Mutating a nanobody against a cytoplasmic protein from Planctomycetota

Target sequence: MAKYYVQSGNVRVVLEADDAEKAALWVVHKTMQQVIPVYEDDELSPEEKSEVSLLQGLMVLGNTIQVSEQGFDRLDALELDTFELMVHWNQLMIALDRLAAVLE

Starting nanobody: QVQLQESGGGLVQAGGSLRLSCAASGTLVSDSFVGWYRQAPGKEREFVAAILRSGYPLYADSVKGRFTISRDNAKNTVYLQMNSLKPEDTAVYYCAVTHLDIEGAKSSQYWGQGTQVTVSS

Predicted complex (target, then binder):
């Protein structure tokens, strides 16, 4: 566990995580929880809901997510592609939903 | 190269109507997520409306029932019909086109230059 400074667009978060990618993934997760309720329309297919959520996440987060153990606005920060990480997040949510259905 | 040209903004009295147009070139609006966003001075850009590739419309709660998004594939143009306009709707309105490749984990987004909408009380 280490302390990470994660920033993307106007979002700035400090948190503890096992590594930089997990820190960034957690910030994606918290961001996506905030955008999903805006699109609770039952007429959308699951695929369409995923696409809308990913689009909304891109509007809140910048094109990249910067992660550093040293602070915000670091030139040496690790830079991750936001959309790649959001796609990874979406795949994890689908897998968790499927596992929950199996374990019921 | 993808280019977007917004038009139809202007000055209108409260209760009035405007229709914004977003004419696209270099891509098909039918293959894209096309959205309208707005930004008032000193505020963050906010979502207004979008039309999905299927043609299904989405709206922010603040504009539901007053704004209508539509698409004309033959003209490669997306419209935003804005009715019952309020002073709070005053902003620069931007059109954006987004392509998502979820399988390849790639996205592309293109923005217009914006069109000013001013609603007087």

The site is largely helical. It combines the target's nonpolar Val52, Leu54, Leu55, Leu58, Met59, Phe83 and Val87 with acidic residues such as Glu48, Glu51 and Glu84, beside a loop carrying Tyr39, Asp41, Glu43 and Leu44. The nanobody's CDR2 starts out facing that loop and the region around Glu48, while CDR3 reaches toward Phe83. Residues are numbered sequentially along each chain, without an antibody numbering scheme, and all mutations are in the nanobody. Every structure here is a computer model, and every effect on binding is predicted from those models rather than measured.

Step 1. L100M and S107F, both in CDR3, leave predicted affinity essentially unchanged. Met100 keeps the leucine's contacts with the target's Glu51, Leu55 and Phe83 and adds Leu54. Phe107 touches the target's Leu58 as well as Phe83, which the serine already reached. The extra nonpolar contact brings no evident gain, and the starting design remains the running best.

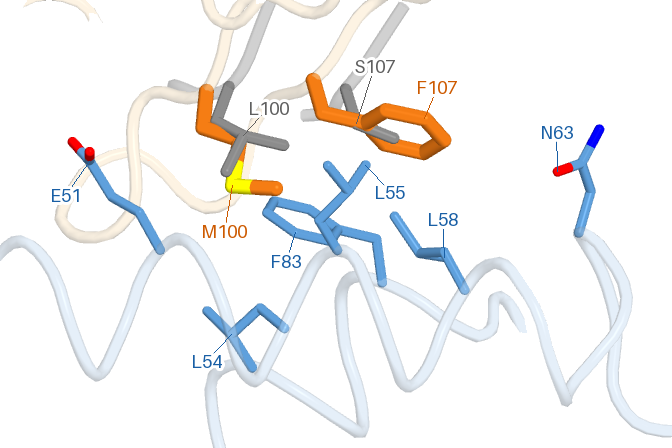
L100M and S107F near the target's Leu54, Leu58 and Phe83, with old side chains gray, new ones orange and target residues blue. In every panel, a dashed line is a polar contact in that particular model; the description keeps to bonds found in a majority of the models.

Step 2. With A50L in CDR2 and L100M in CDR3, predicted affinity rises. Ala50 has no consistent contact, whereas the longer leucine reaches the target's Val52 and Leu55. Met100 touches the target's Glu51 and Phe83 but loses Leu55. Since L100M also appears in the neutral first step, the likelier cause is Leu50 covering exposed nonpolar surface, though it is not tested alone. Both mutations enter the running best.

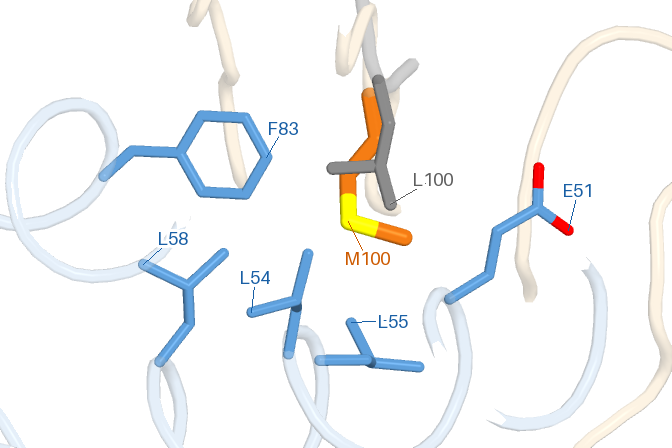
L100M beside the target's Glu51, Leu55 and Phe83.

Step 3. V29F in CDR1 and L52F in CDR2 make a poorer predicted binder. Position 29 stays clear of the target with either side chain. Leu52 rests against the target's Glu48, and the phenylalanine extends to Leu44 and Val52 too. Elsewhere, the nanobody's Tyr56 loses its hydrogen bond to the target's Glu43, so the ring may be nudging its neighbors. The pair is dropped.

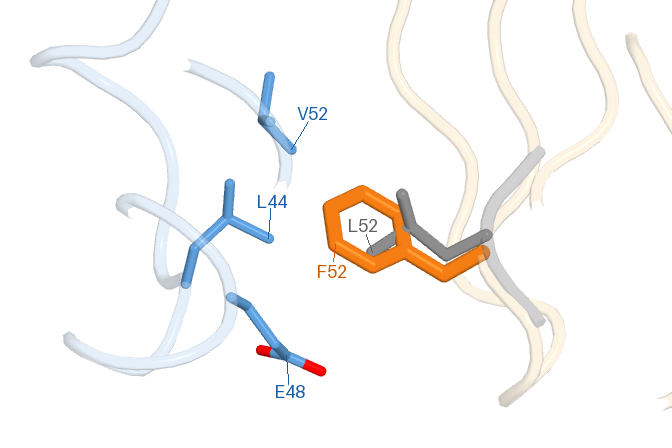
L52F among the target's Leu44, Glu48 and Val52.

Step 4. The predicted effect of P57T in CDR2 and K106R in CDR3 is negligible. Neither proline nor threonine at 57 holds a contact, and arginine at 106 only grazes the target's Phe83, as lysine does. Such peripheral side chains probably have little to gain or lose, and the running best stands.

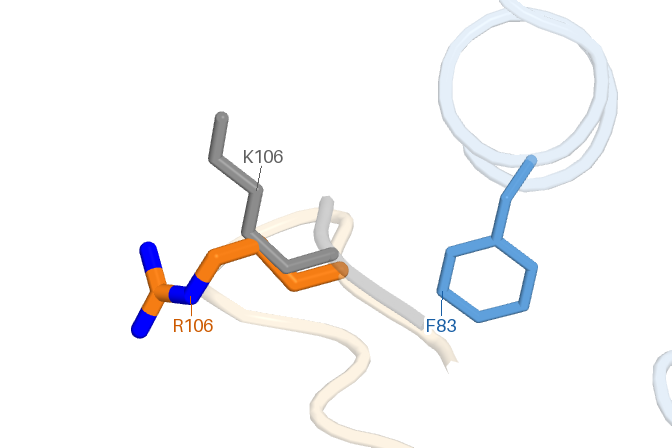
K106R near the target's Phe83.

Step 5. Combining L52F with K106R gives a design predicted to bind more weakly. Phe52 again spreads from the target's Glu48 to Leu44 and Val52, while position 106 remains marginal. L52F has now accompanied two declines, and K106R appears harmless in step 4, so the ring is the likely liability. Touching more residues need not mean fitting better. Neither mutation is kept.

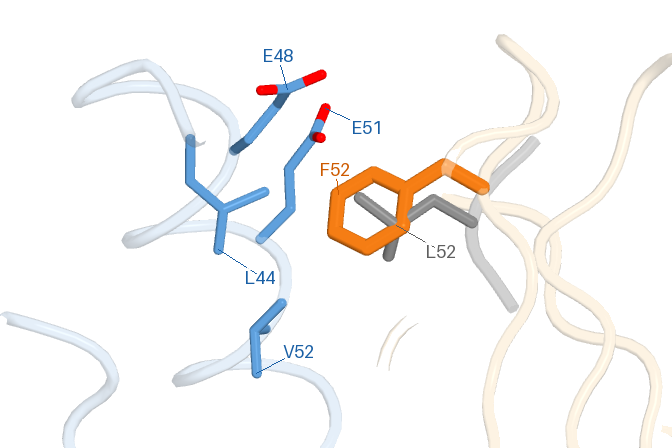
L52F with the target's Leu44, Glu48, Glu51 and Val52.

Step 6. Predicted affinity falls with Y56L and L58F, both in CDR2. Leucine at 56 keeps the tyrosine's contact with the target's Leu44, but has no hydroxyl to bond with Glu43. Phenylalanine at 58 retains the target's Leu44 and Val52 while trading Tyr39 for Val38. Either change could spoil the fit against the loop, and both are discarded.

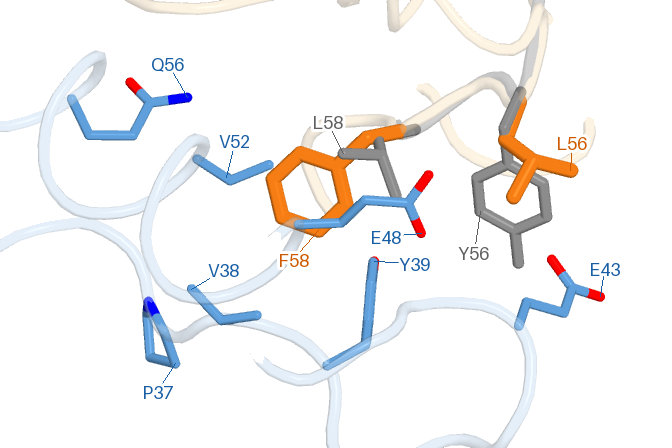
Y56L and L58F near the target's Val38, Tyr39, Glu43 and Val52.

Step 7. L50S and L52P in CDR2 have a strongly negative predicted effect. The small, polar Ser50 gives up the leucine's contacts with the target's Val52 and Leu55. Pro52 leaves the target's Glu48 and only brushes Val52. Stripping two leucines plausibly hollows out the interface, and proline may also strain the CDR2 backbone. The running best is unchanged.

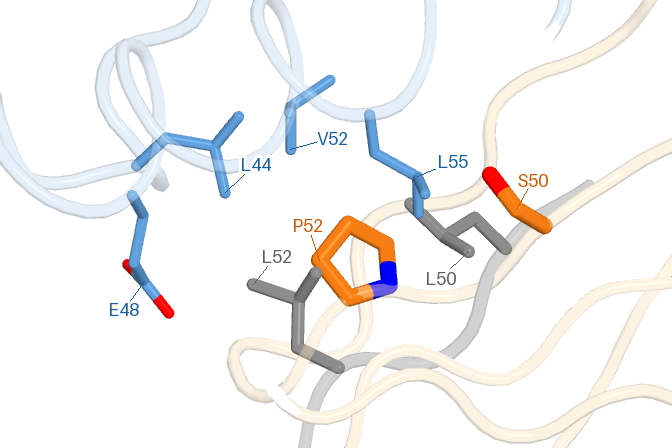
L50S and L52P facing the target's Glu48, Val52 and Leu55.

Step 8. After F33Q in CDR1 and L52Y in CDR2, the design is a much poorer predicted binder. Phe33 lies against the target's Glu51 and Leu55, whereas glutamine offers only a hydrogen bond to Glu51. Tyr52 also bonds to that glutamate and contacts the target's Glu48 and Val52, but the nanobody's Leu58 loses the target's Tyr39 and Leu44. New hydrogen bonds apparently cannot repay the lost nonpolar packing, and the pair is set aside.

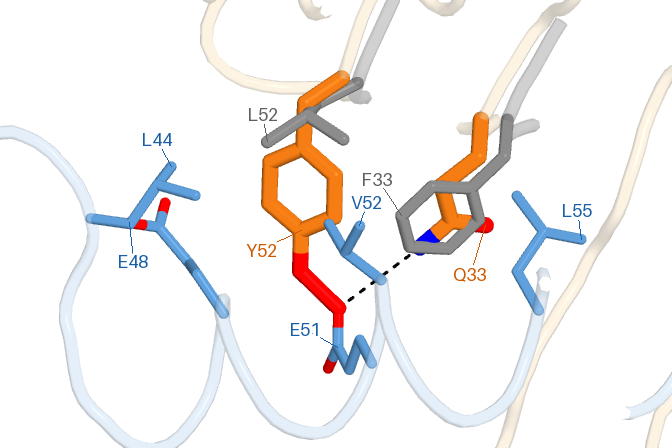
F33Q and L52Y around the target's Glu48, Glu51, Val52 and Leu55.

Step 9. S107I and Q109E in CDR3 make no appreciable difference to predicted affinity. Isoleucine sits on the target's Phe83 just as serine does. Glu109 gives up the glutamine's contact with the target's Leu58 and merely skims Leu55, while the framework's Trp111 loses the target's Met59. This edge of the interface seems forgiving, but neither mutation is adopted.

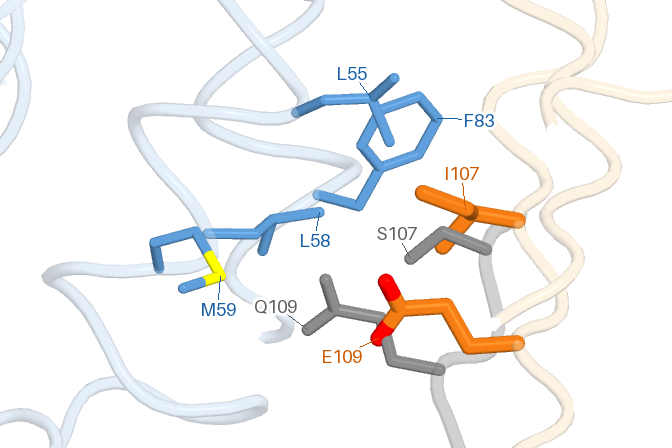
S107I and Q109E by the target's Leu55, Leu58, Met59 and Phe83.

Step 10. With L50A in CDR2 and Q109F in CDR3, predicted affinity falls sharply. Returning to alanine removes position 50's contacts with the target's Val52 and Leu55. Phe109 keeps the glutamine's contact with the target's Leu58 and adds Leu55. The phenylalanine could share the blame, but steps 2 and 7 also suggest that position 50 needs nonpolar bulk. The running best keeps Leu50 and Gln109.

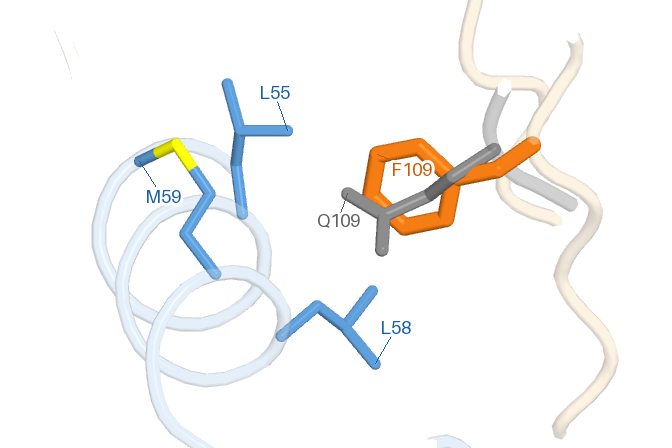
Q109F against the target's Leu55, Leu58 and Met59.

Step 11. The design carrying L58T in CDR2 and S107G in CDR3 is predicted to bind more weakly. The nanobody's Leu58 bridges the target's Tyr39, Leu44 and Val52, while the shorter, more polar threonine scarcely reaches Tyr39. Gly107 keeps only a faint contact with the target's Phe83. The lost leucine is a plausible cause, though glycine might also loosen CDR3. Both are left behind.

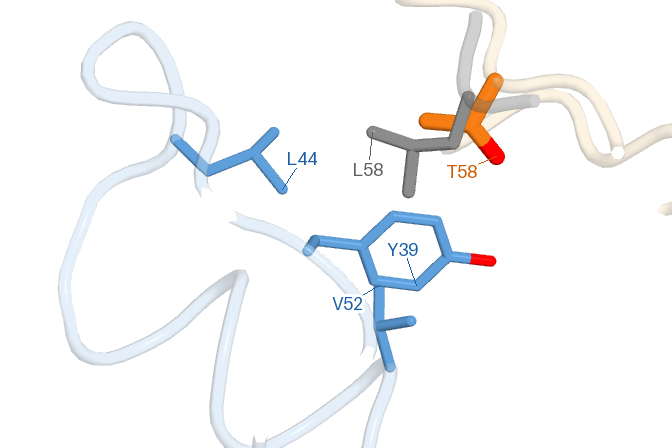
L58T near the target's Tyr39, Leu44 and Val52.

Step 12. R53K in CDR2 and I102L in CDR3 leave predicted affinity about level. Arg53 forms a salt bridge with the target's Glu51, which lysine fails to maintain despite its matching charge. Ile102 touches the target's Glu51, Leu54 and Val87, and leucine keeps only Leu54. Unless the two mutations offset each other, these contacts seem to contribute little. The running best stays.

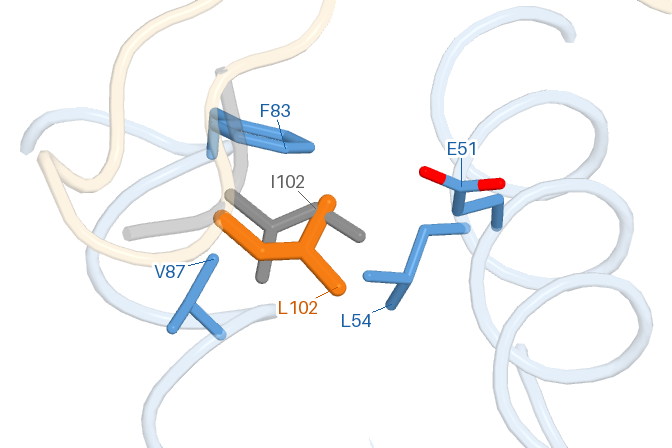
I102L near the target's Glu51, Leu54 and Val87.

Step 13. The predicted effect of R53S in CDR2 and M100R in CDR3 is strongly negative. Previously, Arg53 pairs with the target's Glu51, and Met100 lies against Glu51 and Phe83. The mutant yields no reliable bound model, so its contacts cannot be read. As step 12 tolerates losing the salt bridge, one suspect is the charge introduced beside nonpolar surface at position 100. Neither mutation carries forward.

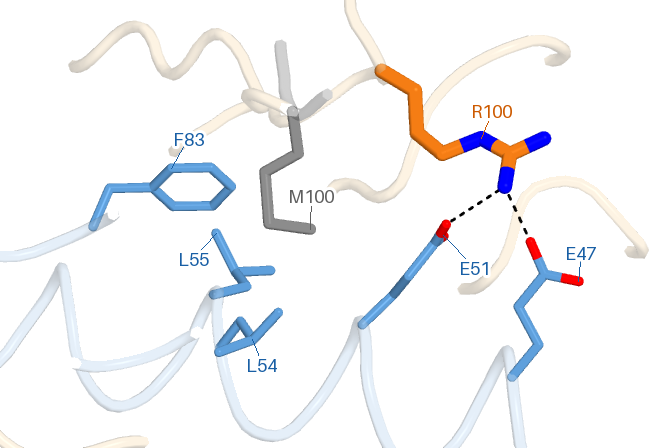
M100R with the target's Glu47, Glu51, Leu55 and Phe83.

Step 14. Predicted affinity holds steady with K106Y and S107T in CDR3. Tyrosine, like lysine, makes only glancing contact with the target's Phe83. Thr107 adds the target's Leu58 to the serine's Phe83 contact, while the nanobody's Gln109 loses that same leucine. Contacts seem to be reshuffled without net benefit, and the running best is retained.

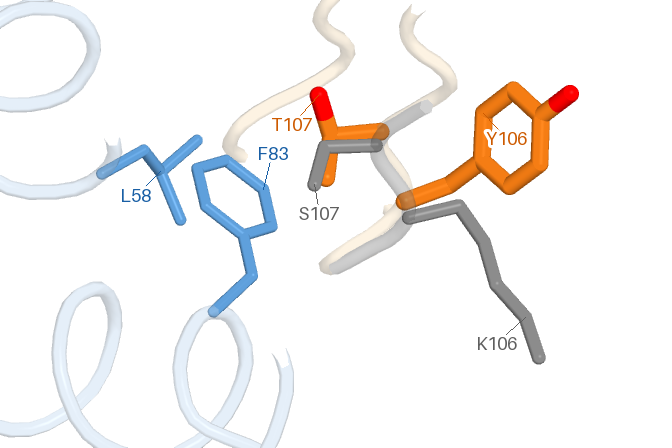
K106Y and S107T beside the target's Leu58 and Phe83.

Step 15. L52K and L58Y in CDR2 produce a poorer predicted binder. Lys52 moves from the target's Glu48 to Leu44, forming no salt bridge despite the nearby acids. Tyr58 abandons the leucine's packing on the target's Tyr39, Leu44 and Val52, and only just meets Val38 and Asp41. These positions appear to suit compact nonpolar side chains, and both leucines stay.

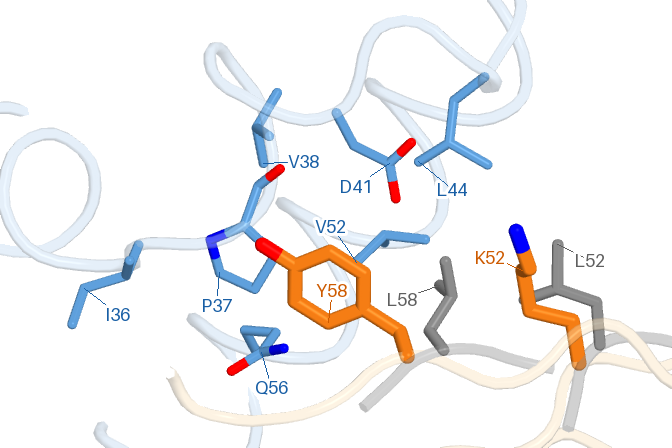
L52K and L58Y near the target's Val38, Asp41, Leu44 and Val52.

Step 16. With R53H in CDR2 and S107I in CDR3, the predicted effect is neutral. Histidine loses the arginine's salt bridge to the target's Glu51 and finds no other lasting contact, while Ile107 takes over the serine's contact with the target's Phe83. The salt bridge again looks dispensable, and the running best does not change.

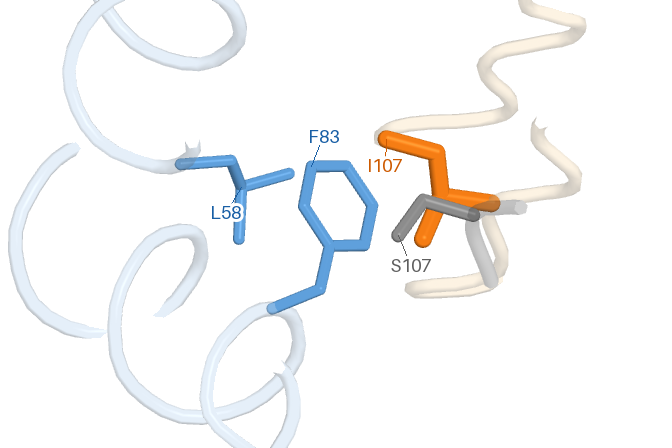
S107I next to the target's Leu58 and Phe83.

Step 17. The design with I102L and G104S in CDR3 is predicted to bind more tightly. Leu102 keeps the isoleucine's contact with the target's Glu51 but loses Leu54 and Val87, and neither glycine nor serine at 104 engages the target. The contacts do not explain the gain. I102L appears in the neutral step 12, so serine might help by steadying the loop, but that is conjecture. Both mutations join the running best.

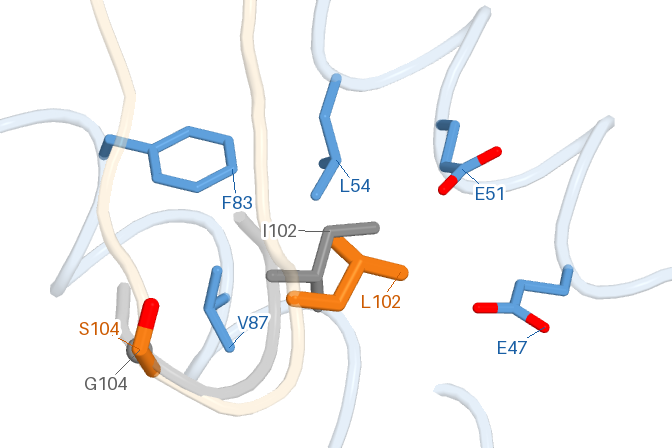
I102L and G104S near the target's Glu51, Leu54 and Val87.

The best design overall comes from step 17 and carries A50L, L100M, I102L and G104S. It is a far better predicted binder than the starting nanobody, although its modelled interface is only moderately confident.

Final nanobody: QVQLQESGGGLVQAGGSLRLSCAASGTLVSDSFVGWYRQAPGKEREFVALILRSGYPLYADSVKGRFTISRDNAKNTVYLQMNSLKPEDTAVYYCAVTHMDLESAKSSQYWGQGTQVTVSS

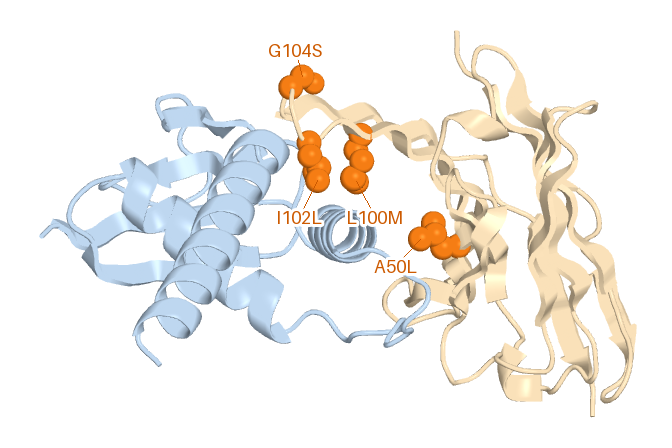
The final complex, with the target pale blue, the nanobody pale orange and side chains that differ from the start as orange spheres.

Against this target, the predictions favor well-fitted nonpolar side chains around its Val52 and Leu55, with the caution that mutations were always tested in pairs. The best-supported choice is leucine at nanobody position 50, covering both residues. Leucines at nanobody positions 52 and 58 extend the contact to the target's Glu48, Tyr39 and Leu44. The favored designs also keep Phe33 over the target's Leu55, Tyr56 against the acidic loop, and methionine or leucine at 100 near the target's Phe83. In CDR3, Leu102 and Ser104 are favored together, for reasons that remain unclear.

Nanobody positions 53, 106 and 107 accept varied side chains with little predicted change. The models argue against shrinking position 50, putting rings or lysine at 52, replacing the leucine at 58 with a ring or threonine, and placing arginine at 100. Although the site is rich in glutamates, the predictions do not favor giving up nonpolar packing to pair with them.